# Reading a nanobody interface on the FAD assembly factor SdhE

Target, FAD assembly factor SdhE from a Rhodospirillaceae bacterium: MPAPLDIRRRQVRFRCWHRGTREMDLLLGRFADEHLVDLTEEGLGQLEALLEAPDPQLYAWYSGREPVPATYDTFVMRLFKNFRFTPPQP

Starting nanobody, numbered sequentially along the chain: QVQLVESGGGLVQAGGSLRLSCAASGSTEGIYTKGWYRQAPGKQRELVATITKGGGAVYADSVKGRFTISRDNAKNTVYLQMNSLKPEDTAVYYCRHTLRRGIGTDFYWGQGTQVTVSS

This is the structural model for those sequences.
């Protein structure tokens, strides 16, 4: 039995905020807070799949240091790459 | 507090064009992202186009190549140029501004403007 969409959104939000480093928590967590509530089920699935990638790889795609593979070049990935994150200053 | 007013909706024949406007009033400090969303009857609201403060734009696949989001910062106005309209574009179109305040995120929505595309 598939989880209701609102439960999936809360689970994805938790995953975004709990990546294990402050910078990745803020990047993905703030992205989720801006977009997650308005993702369709397809978009939510795209984000779920994206979060399975290792964080160093995800950041390399986000920053443009590595090209995004076709498999991950989704609507959500394009939203993520367009998201502006300003890390805390030392 | 930000207030958003959409305009430019209406009835148009398939293949036609409309330009939506979203004028913002009130305190616009902290606005980071502006976007257009649409909701057809009985369907989930979906993002149509978004533009960031730096000018980067993202479009839903269903409208890419047909719609263009733009802004006029002097007028605090964001636009959606909709070309080659199809009956499936029929929806209420909403403007949204996203503000960041510290670590918090606030959304401001317009009341929506109806777009109806007849075949």
């Amino acid at each position: 039995m598939p989880a209701p969409l609102d439960i999936r959104r809360r689970q994805v939000r938790f995953r975004c905020w709990h990546r294990g480093t402050r910078e990745m928590d803020l990047l993905l967590g703030r992205f989720a807070d801006e977009h997650l509530v308005d993702l369709t089920e397809e978009g939510l699935g795209q984000l779920e799949a994206l979060l399975e990638a290792p964080d160093p790889q995800l950041y390399a795609w986000y920053s443009g240091r590595e090209p995004v593979p076709a498999t991950y070049d989704t609507f959500v990935m394009r939203l993520f790459k367009n998201f502006r994150f300003t890390p805390p200053q030392p | 507090q930000v207030q958003l007013v959409e305009s430019g909706g209406g009835l148009v024949q398939a293949g036609g064009s409309l330009r939506l406007s979203c004028a913002a009033s009130g305190s616009t400090e902290g606005i980071y992202t502006k976007g257009w969303y649409r909701q057809a009857p009985g369907k989930q609201r979906e993002l149509v186009a978004t533009i960031t403060k730096g000018g980067g734009a993202v479009y839903a696949d269903s409208v890419k190549g047909r719609f263009t989001i733009s802004r006029d910062n002097a007028k605090n106005t964001v636009y959606l140029q909709m070309n080659s309209l199809k009956p499936e574009d029929t929806a209420v179109y909403y403007c949204r501004h996203t503000l960041r305040r510290g670590i918090g995120t606030d959304f401001y929505w317009g009341q929506g403007t109806q777009v109806t595309v007849s075949s």

The structures and binding outcomes described here all come from a structure prediction model; none has been measured.

## 1. Threonine 105 to tyrosine

What consequence does threonine 105 to tyrosine have for the binding of the nanobody to SdhE? Thr105 is in CDR3 of the starting design, the first running best, where it only grazes Asp33 of the target.

Binding is predicted to become far weaker, so Thr105 stays. The model cannot place Tyr105 with confidence, so there are no new contacts to read. A likely reason is size: a bulky ring replaces a small side chain that was hardly involved.

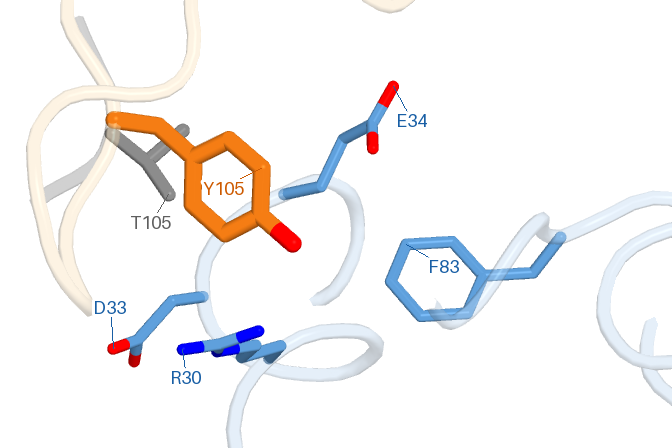
Threonine 105 to tyrosine, with the old side chain in gray, the new one in orange and target residues Arg30, Asp33, Glu34 and Phe83 in blue. The close-ups each come from a single predicted structure, whose polar contacts are dashed; the text follows the consensus of the predictions, so the two can differ.

## 2. Tyrosine 32 to leucine, glycine 102 to asparagine, threonine 105 to isoleucine

Were the nanobody to carry all three substitutions, how would it fare against the target relative to the running best? Tyr32, in CDR1, hydrogen-bonds to the backbone of target Arg84 and lies against that residue. In CDR3, Gly102 brushes target Arg30 and Thr105 brushes Asp33.

It is likely worse than the running best, which is kept. None of the three new side chains is placed confidently, and because they arrive together, the loss cannot be pinned on any one of them.

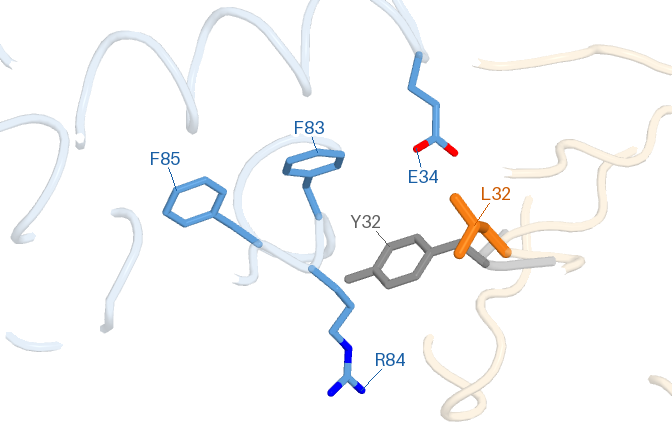
Tyrosine 32 to leucine, shown with target residues Glu34, Phe83, Arg84 and Phe85.

## 3. Tyrosine 32 to phenylalanine

Can you tell whether tyrosine 32 to phenylalanine improves or worsens binding to the target? The substitution removes only the hydroxyl group from the CDR1 residue that hydrogen-bonds to the backbone of target Arg84.

Neither: the prediction is about level, and the running best keeps Tyr32. Phe32 holds no lasting contact with the target. The hydrogen bond therefore seems to contribute little here, since losing it costs nothing noticeable.

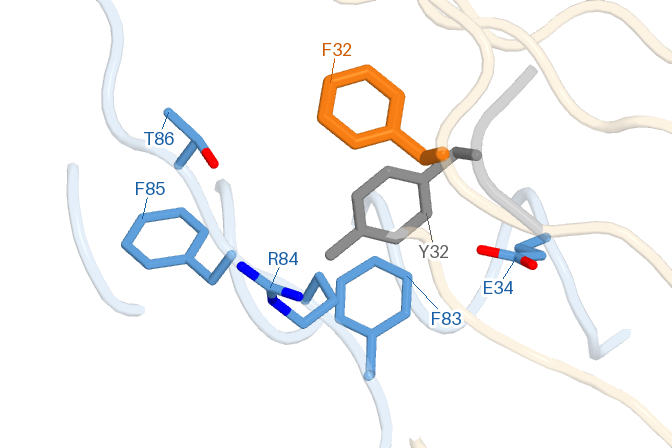
Tyrosine 32 to phenylalanine, shown with target residues Glu34, Phe83, Arg84, Phe85 and Thr86.

## 4. Tyrosine 32 to leucine, tyrosine 59 to isoleucine

Is it true, as a colleague thinks, that the design with tyrosine 32 to leucine and tyrosine 59 to isoleucine binds more poorly than the running best? Tyr32 makes the Arg84 contacts already described; Tyr59, in CDR2, just reaches target Phe75.

No, binding is predicted to be comparable, and neither substitution is carried forward. Leu32 has no lasting contact, while Ile59 still just reaches Phe75. Tyr32 again looks dispensable in this background, and the marginal contact at 59 seems to matter little.

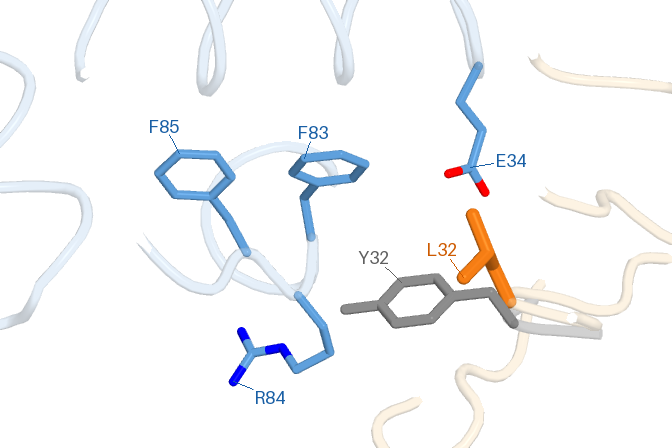
Tyrosine 32 to leucine, shown with target residues Glu34, Phe83, Arg84 and Phe85.

## 5. Valine 58 to tryptophan

What consequence does valine 58 to tryptophan have for binding? Val58, in CDR2, nestles against target Phe75, Arg78, Leu79 and Asn82, a largely greasy patch on a helix.

Binding is predicted to become far weaker, so Val58 stays. The model gives no trustworthy position for Trp58. Tryptophan is also hydrophobic, so the likelier problem is its bulk at a site that already suits a compact side chain.

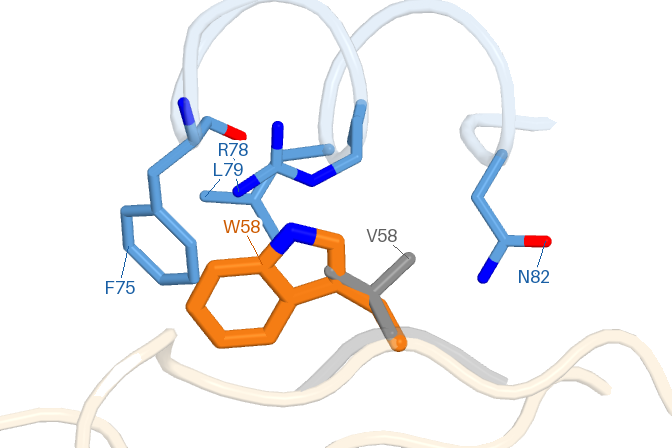
Valine 58 to tryptophan, with the variant laid onto the earlier design's pose, beside target residues Phe75, Arg78, Leu79 and Asn82.

## 6. Threonine 98 to lysine

Were the nanobody to carry threonine 98 to lysine, how would it fare relative to the running best? Thr98 is in CDR3 and rests against target Glu34.

It is likely far worse, and Thr98 is retained. Lys98 is not placed with confidence. A positive charge near an acid might look attractive on paper, so the opposite charge is evidently not enough; the length of lysine may be what this spot does not accommodate.

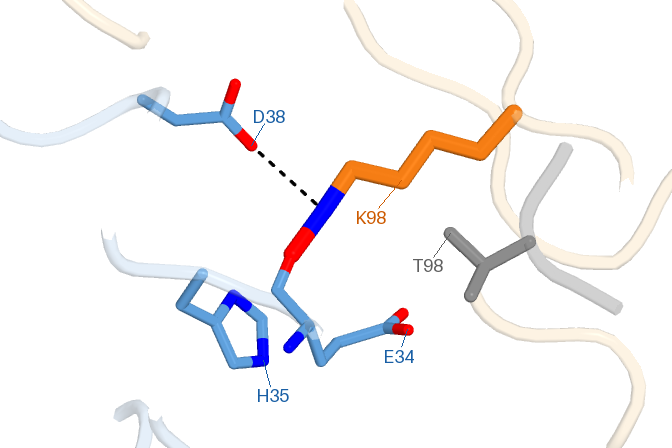
Threonine 98 to lysine, shown with target residues Glu34, His35 and Asp38.

## 7. Tyrosine 32 to phenylalanine, threonine 52 to asparagine, threonine 98 to serine

Can you tell whether these three substitutions together improve or worsen binding? Tyr32 hydrogen-bonds to the backbone of target Arg84, Thr52 in CDR2 grazes Asn82, and Thr98 rests against Glu34.

They improve it, by a large predicted margin, and all three join the running best. Asn52 hydrogen-bonds to both the backbone and side chain of target Asn82 and lies against Arg84. Ser98 hydrogen-bonds to Glu34, Phe32 skims Glu34 and Phe83, and the binder's unchanged Arg96 gains a salt bridge with Glu34. Phe32 alone was neutral earlier, so the gain probably needs one or both of the others, but this design does not separate them.

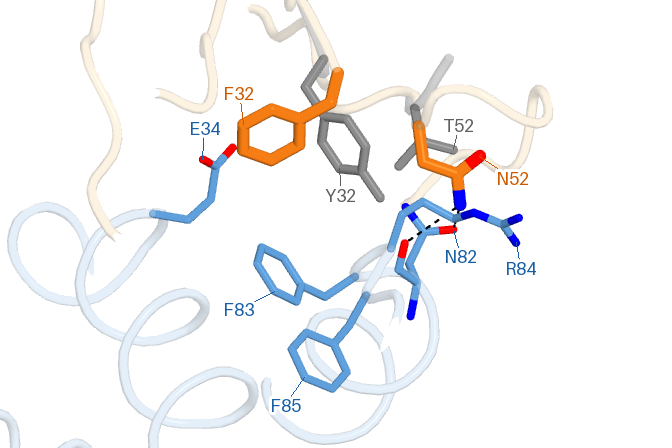
Tyrosine 32 to phenylalanine and threonine 52 to asparagine, shown with target residues Glu34, Asn82, Phe83, Arg84 and Phe85.

## 8. Arginine 100 to tryptophan

Is it true, as a colleague thinks, that arginine 100 to tryptophan makes the nanobody bind more poorly than the running best? Arg100, in CDR3, lies against target Arg30, a residue of the same charge.

No, binding is predicted to be comparable, and Arg100 stays. Trp100 covers more of the target, touching Arg30, Phe85, Pro87 and Pro88. The extra contact and the relief from like charges bring no visible gain, and the contacts do not explain why.

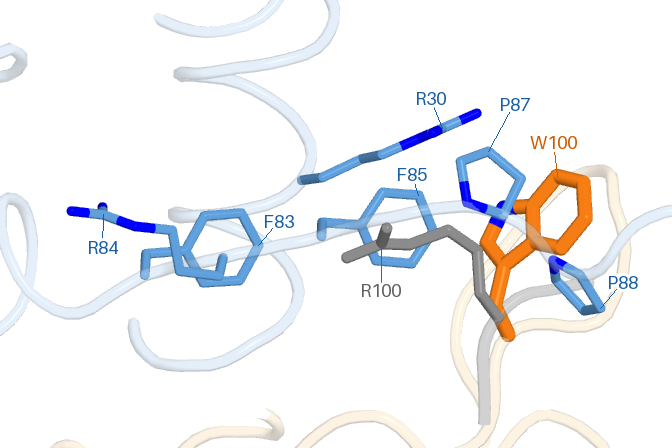
Arginine 100 to tryptophan, shown with target residues Arg30, Phe83, Arg84, Phe85, Pro87 and Pro88.

## 9. Isoleucine 103 to aspartate

What consequence does isoleucine 103 to aspartate have for binding? Ile103, in CDR3, uses its backbone to hydrogen-bond to target Arg30.

None to speak of: predicted binding is about unchanged, and Ile103 stays. Asp103 keeps the backbone hydrogen bond and adds a salt bridge with Arg30. The opposite charges suit each other, yet this salt bridge may add little beyond the contact already there.

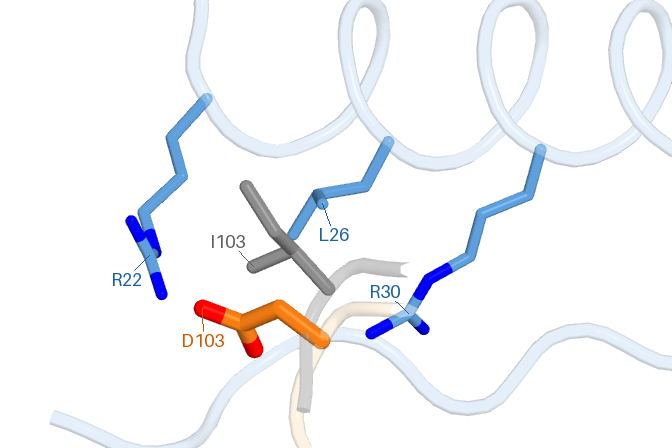
Isoleucine 103 to aspartate, shown with target residues Arg22, Leu26 and Arg30.

## 10. Asparagine 52 to histidine

Were the nanobody to carry asparagine 52 to histidine, how would it fare relative to the running best? Asn52, in CDR2, hydrogen-bonds to the backbone and side chain of target Asn82 and lies against Arg84.

It is likely far worse, so Asn52 stays. His52 still lies against Arg84, but both hydrogen bonds to Asn82 are gone, as is one from the binder's Gln44 to the backbone of Leu39. Losing the polar match with Asn82 is a plausible cause.

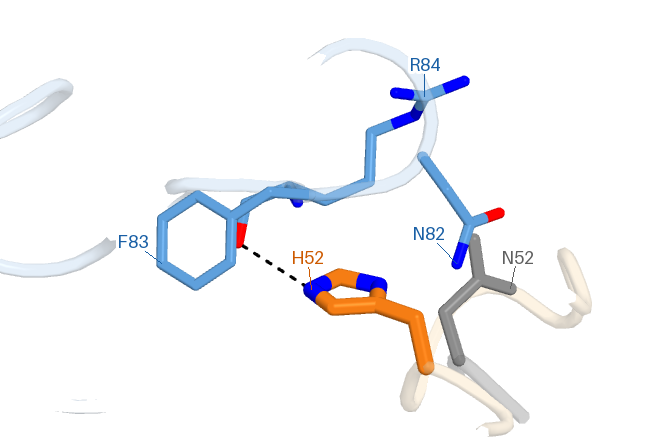
Asparagine 52 to histidine, shown with target residues Asn82, Phe83 and Arg84.

## 11. Threonine 105 to arginine, phenylalanine 107 to tyrosine

Can you tell whether this CDR3 pair improves or worsens binding? Thr105 now skims target Glu34, and Phe107 rests against Asp33 and Glu34.

It worsens it, by a large predicted margin, and neither substitution is kept. Arg105 finds no lasting contact despite the acids nearby. Tyr107 hydrogen-bonds to the backbone of Asp33 and Glu34 and still touches Glu34, so the contacts at 107 do not explain the loss. Bulk at 105 is a possible cause, though the pair leaves this open.

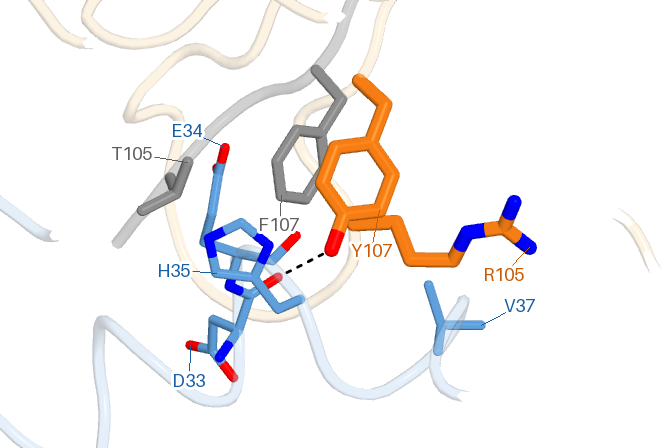
Phenylalanine 107 to tyrosine and threonine 105 to arginine, shown with target residues Asp33, Glu34, His35 and Val37.

## 12. Phenylalanine 107 to histidine

Is it true, as a colleague thinks, that phenylalanine 107 to histidine makes the nanobody bind more poorly than the running best? Phe107 rests against the acidic pair Asp33 and Glu34 on the target.

No, it is predicted to bind more strongly, and His107 joins the running best. It hydrogen-bonds to Glu34, while the binder's Arg100 now leans on Phe85. A polar ring that can bond to the acid's side chain probably suits this spot better than a purely hydrophobic one.

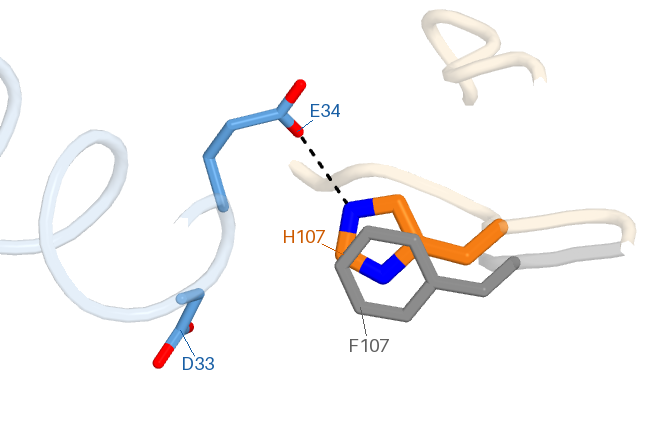
Phenylalanine 107 to histidine, shown with target residues Asp33 and Glu34.

## 13. Alanine 57 to proline, arginine 100 to tryptophan

What consequence does this pair have for binding? Ala57, in CDR2, grazes target Asn82; Arg100 leans on Phe85 and sits near the like-charged Arg30.

Binding is predicted to become far weaker, and both original residues stay. Trp100 reaches Phe85, Pro87 and Pro88, and the binder's Thr33 settles against Glu34. Pro57, however, has no lasting contact, Asn52 loses its contacts with the Asn82 side chain, and Ile103 loses its backbone bond to Arg30. Trp100 was neutral alone in an earlier background, so proline's rigidity is a suspect, not a proven cause.

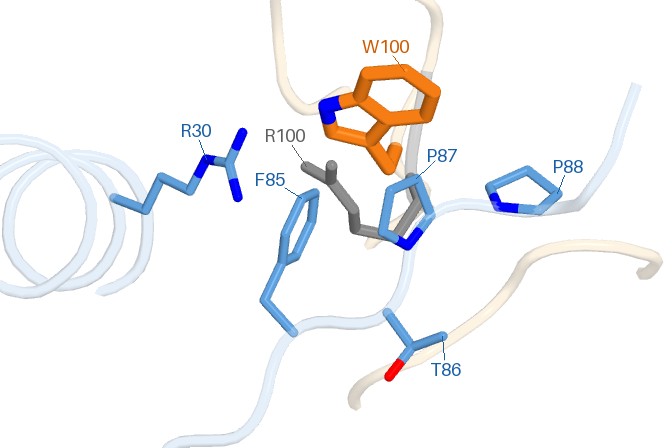
Arginine 100 to tryptophan, shown with target residues Arg30, Phe85, Thr86, Pro87 and Pro88.

## 14. Serine 98 to histidine

Were the nanobody to carry serine 98 to histidine, how would it fare relative to the running best? Ser98, in CDR3, hydrogen-bonds to target Glu34.

It is likely far worse, and Ser98 stays. The model cannot settle His98 into a reliable position. As with lysine here, the larger side chain is the probable difficulty, even though histidine can also hydrogen-bond.

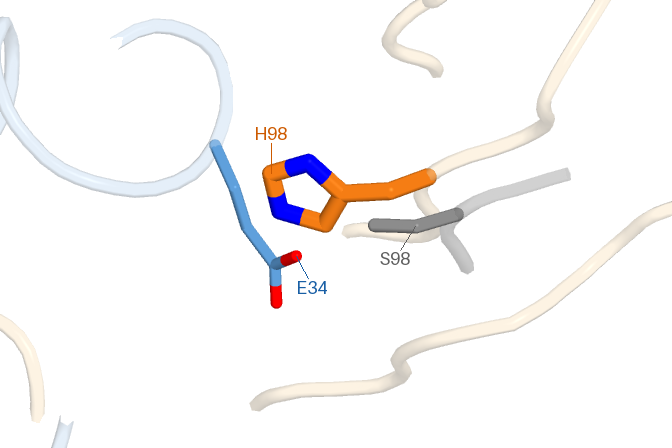
Serine 98 to histidine, shown with target residue Glu34.

## 15. Threonine 33 to alanine, glycine 56 to glutamate

Can you tell whether this pair improves or worsens binding? Thr33, in CDR1, skims target Glu34, and Gly56, in CDR2, skims Asn82.

It improves it, according to the prediction, and both substitutions join the running best. Ala33 still skims Glu34. Glu56 hydrogen-bonds to Asn82 through its backbone, while Asn52 gives up its bond to the Asn82 side chain. These contacts roughly trade off, so they do not clearly explain the gain, nor show which substitution brings it.

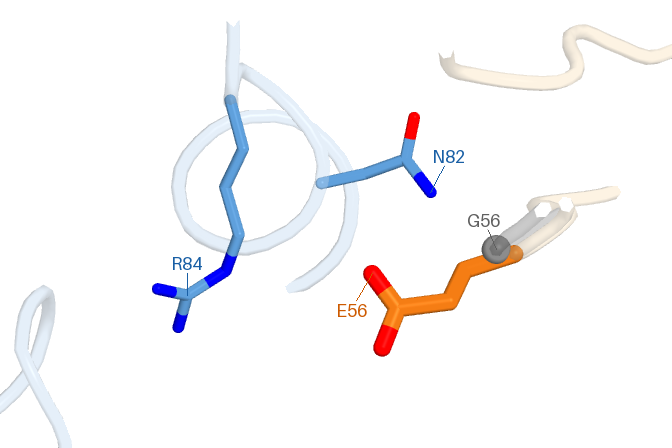
Glycine 56 to glutamate, shown with target residues Asn82 and Arg84.

## 16. Glycine 54 to aspartate

Is it true, as a colleague thinks, that glycine 54 to aspartate makes the nanobody bind more poorly than the running best? Gly54, in CDR2, has no lasting contact with the target.

No, it is predicted to bind more strongly, and Asp54 joins the running best. It forms a salt bridge with target Arg84, and the binder's Arg100 gains a hydrogen bond to the backbone of Phe85. Placing a negative charge beside a basic residue is the likely reason.

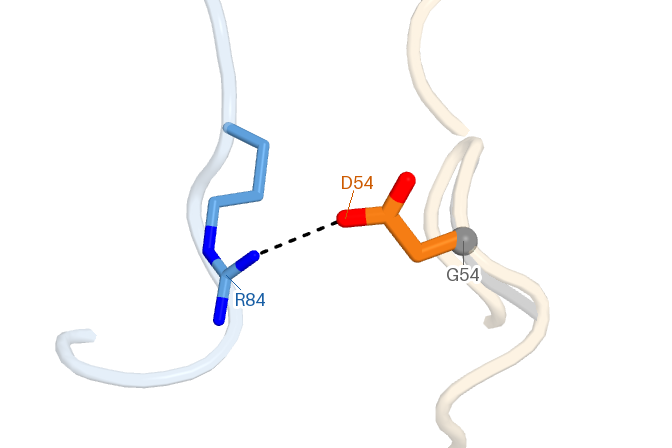
Glycine 54 to aspartate, shown with target residue Arg84.

## 17. Glycine 102 to threonine

What consequence does glycine 102 to threonine have for binding? Gly102, in CDR3, only brushes target Phe85.

Binding is predicted to become weaker, so Gly102 stays. Thr102 brushes Arg30 instead. The neighboring Arg100 loses its hydrogen bond to the backbone of Phe85 and ends up near the like-charged Arg30. Any side chain here may disturb how the loop presents Arg100.

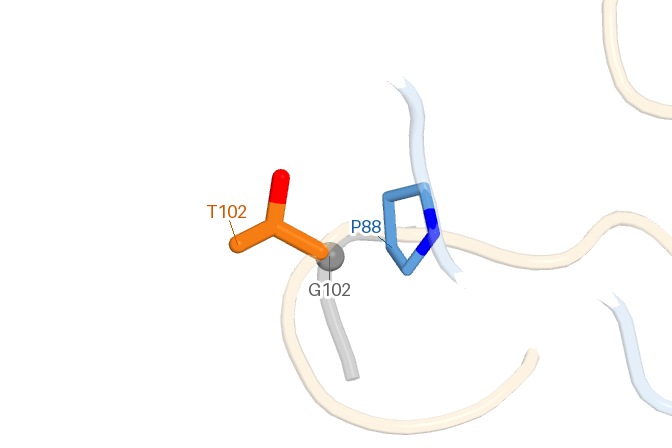
Glycine 102 to threonine, shown with target residue Pro88.

## 18. Phenylalanine 32 to valine, valine 58 to isoleucine, arginine 96 to asparagine

Were the nanobody to carry all three, how would it fare relative to the running best? Phe32 now rests against target Glu34, Phe83 and Phe85. Val58 fills the patch of Phe75, Arg78, Leu79 and Asn82. Arg96, in CDR3, forms salt bridges with Glu34 and Asp38 and hydrogen-bonds to the backbone of Glu34.

It is likely far worse, and none of the three is kept. No new side chain is placed confidently. Removing Arg96's positive charge from between two acids is a plausible contributor, but the three effects cannot be separated.

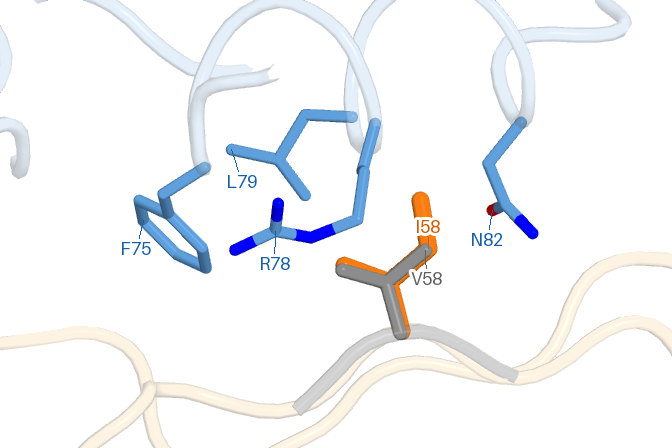
Valine 58 to isoleucine, with the variant laid onto the earlier design's pose, beside target residues Phe75, Arg78, Leu79 and Asn82.

## The design that results

The overall best is the design reached with glycine 54 to aspartate. Relative to the start it carries Phe32, Ala33, Asn52, Asp54, Glu56, Ser98 and His107, and it is predicted to bind far more strongly.

Final nanobody: QVQLVESGGGLVQAGGSLRLSCAASGSTEGIFAKGWYRQAPGKQRELVATINKDGEAVYADSVKGRFTISRDNAKNTVYLQMNSLKPEDTAVYYCRHSLRRGIGTDHYWGQGTQVTVSS

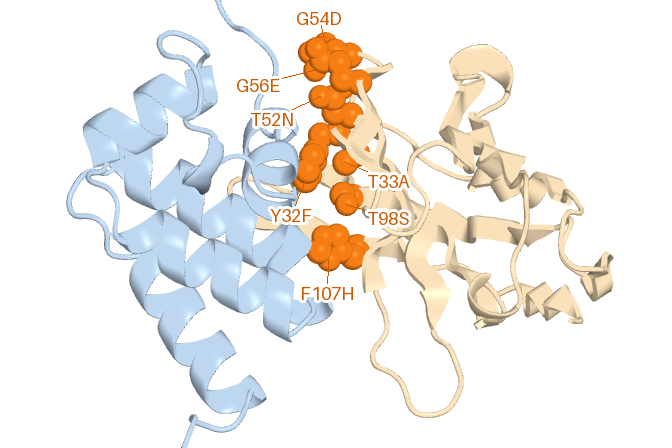
The whole final complex, with the target in pale blue, the nanobody in pale orange and the side chains that differ from the start as orange spheres.

## What this target wants from a binder

The predictions favor matching charge and size to three regions of SdhE.

Around the acids Glu34 and Asp38, they favor a positive arginine at 96, a small hydroxyl side chain at 98 and histidine at 107. Lysine and histidine at 98 both fare far worse, so small size seems to matter there. The case for Arg96 rests on its contacts, since it was replaced only alongside other residues.

Around Asn82 and Arg84, they favor asparagine at 52, which histidine does not replace, and aspartate at 54. Glutamate at 56 came with alanine at 33, so its own share is unknown; in the final model it also forms a salt bridge with Arg84.

On the greasy patch of Phe75 and Leu79, they favor compact valine at 58. Tryptophan fares far worse there, and isoleucine appeared only in a losing combination. Leu47 touches the same two residues but was never varied.

Other positions call for restraint. Glycine suits 102, and every larger residue tried at 105 accompanied a loss, though only tyrosine was tested alone. Position 32 tolerated phenylalanine alone and leucine beside isoleucine 59, and in the final model Phe32 lies against Glu34, Phe83 and Phe85. At 100 and 103, added contacts brought no predicted gain on their own: more contact is not automatically better binding.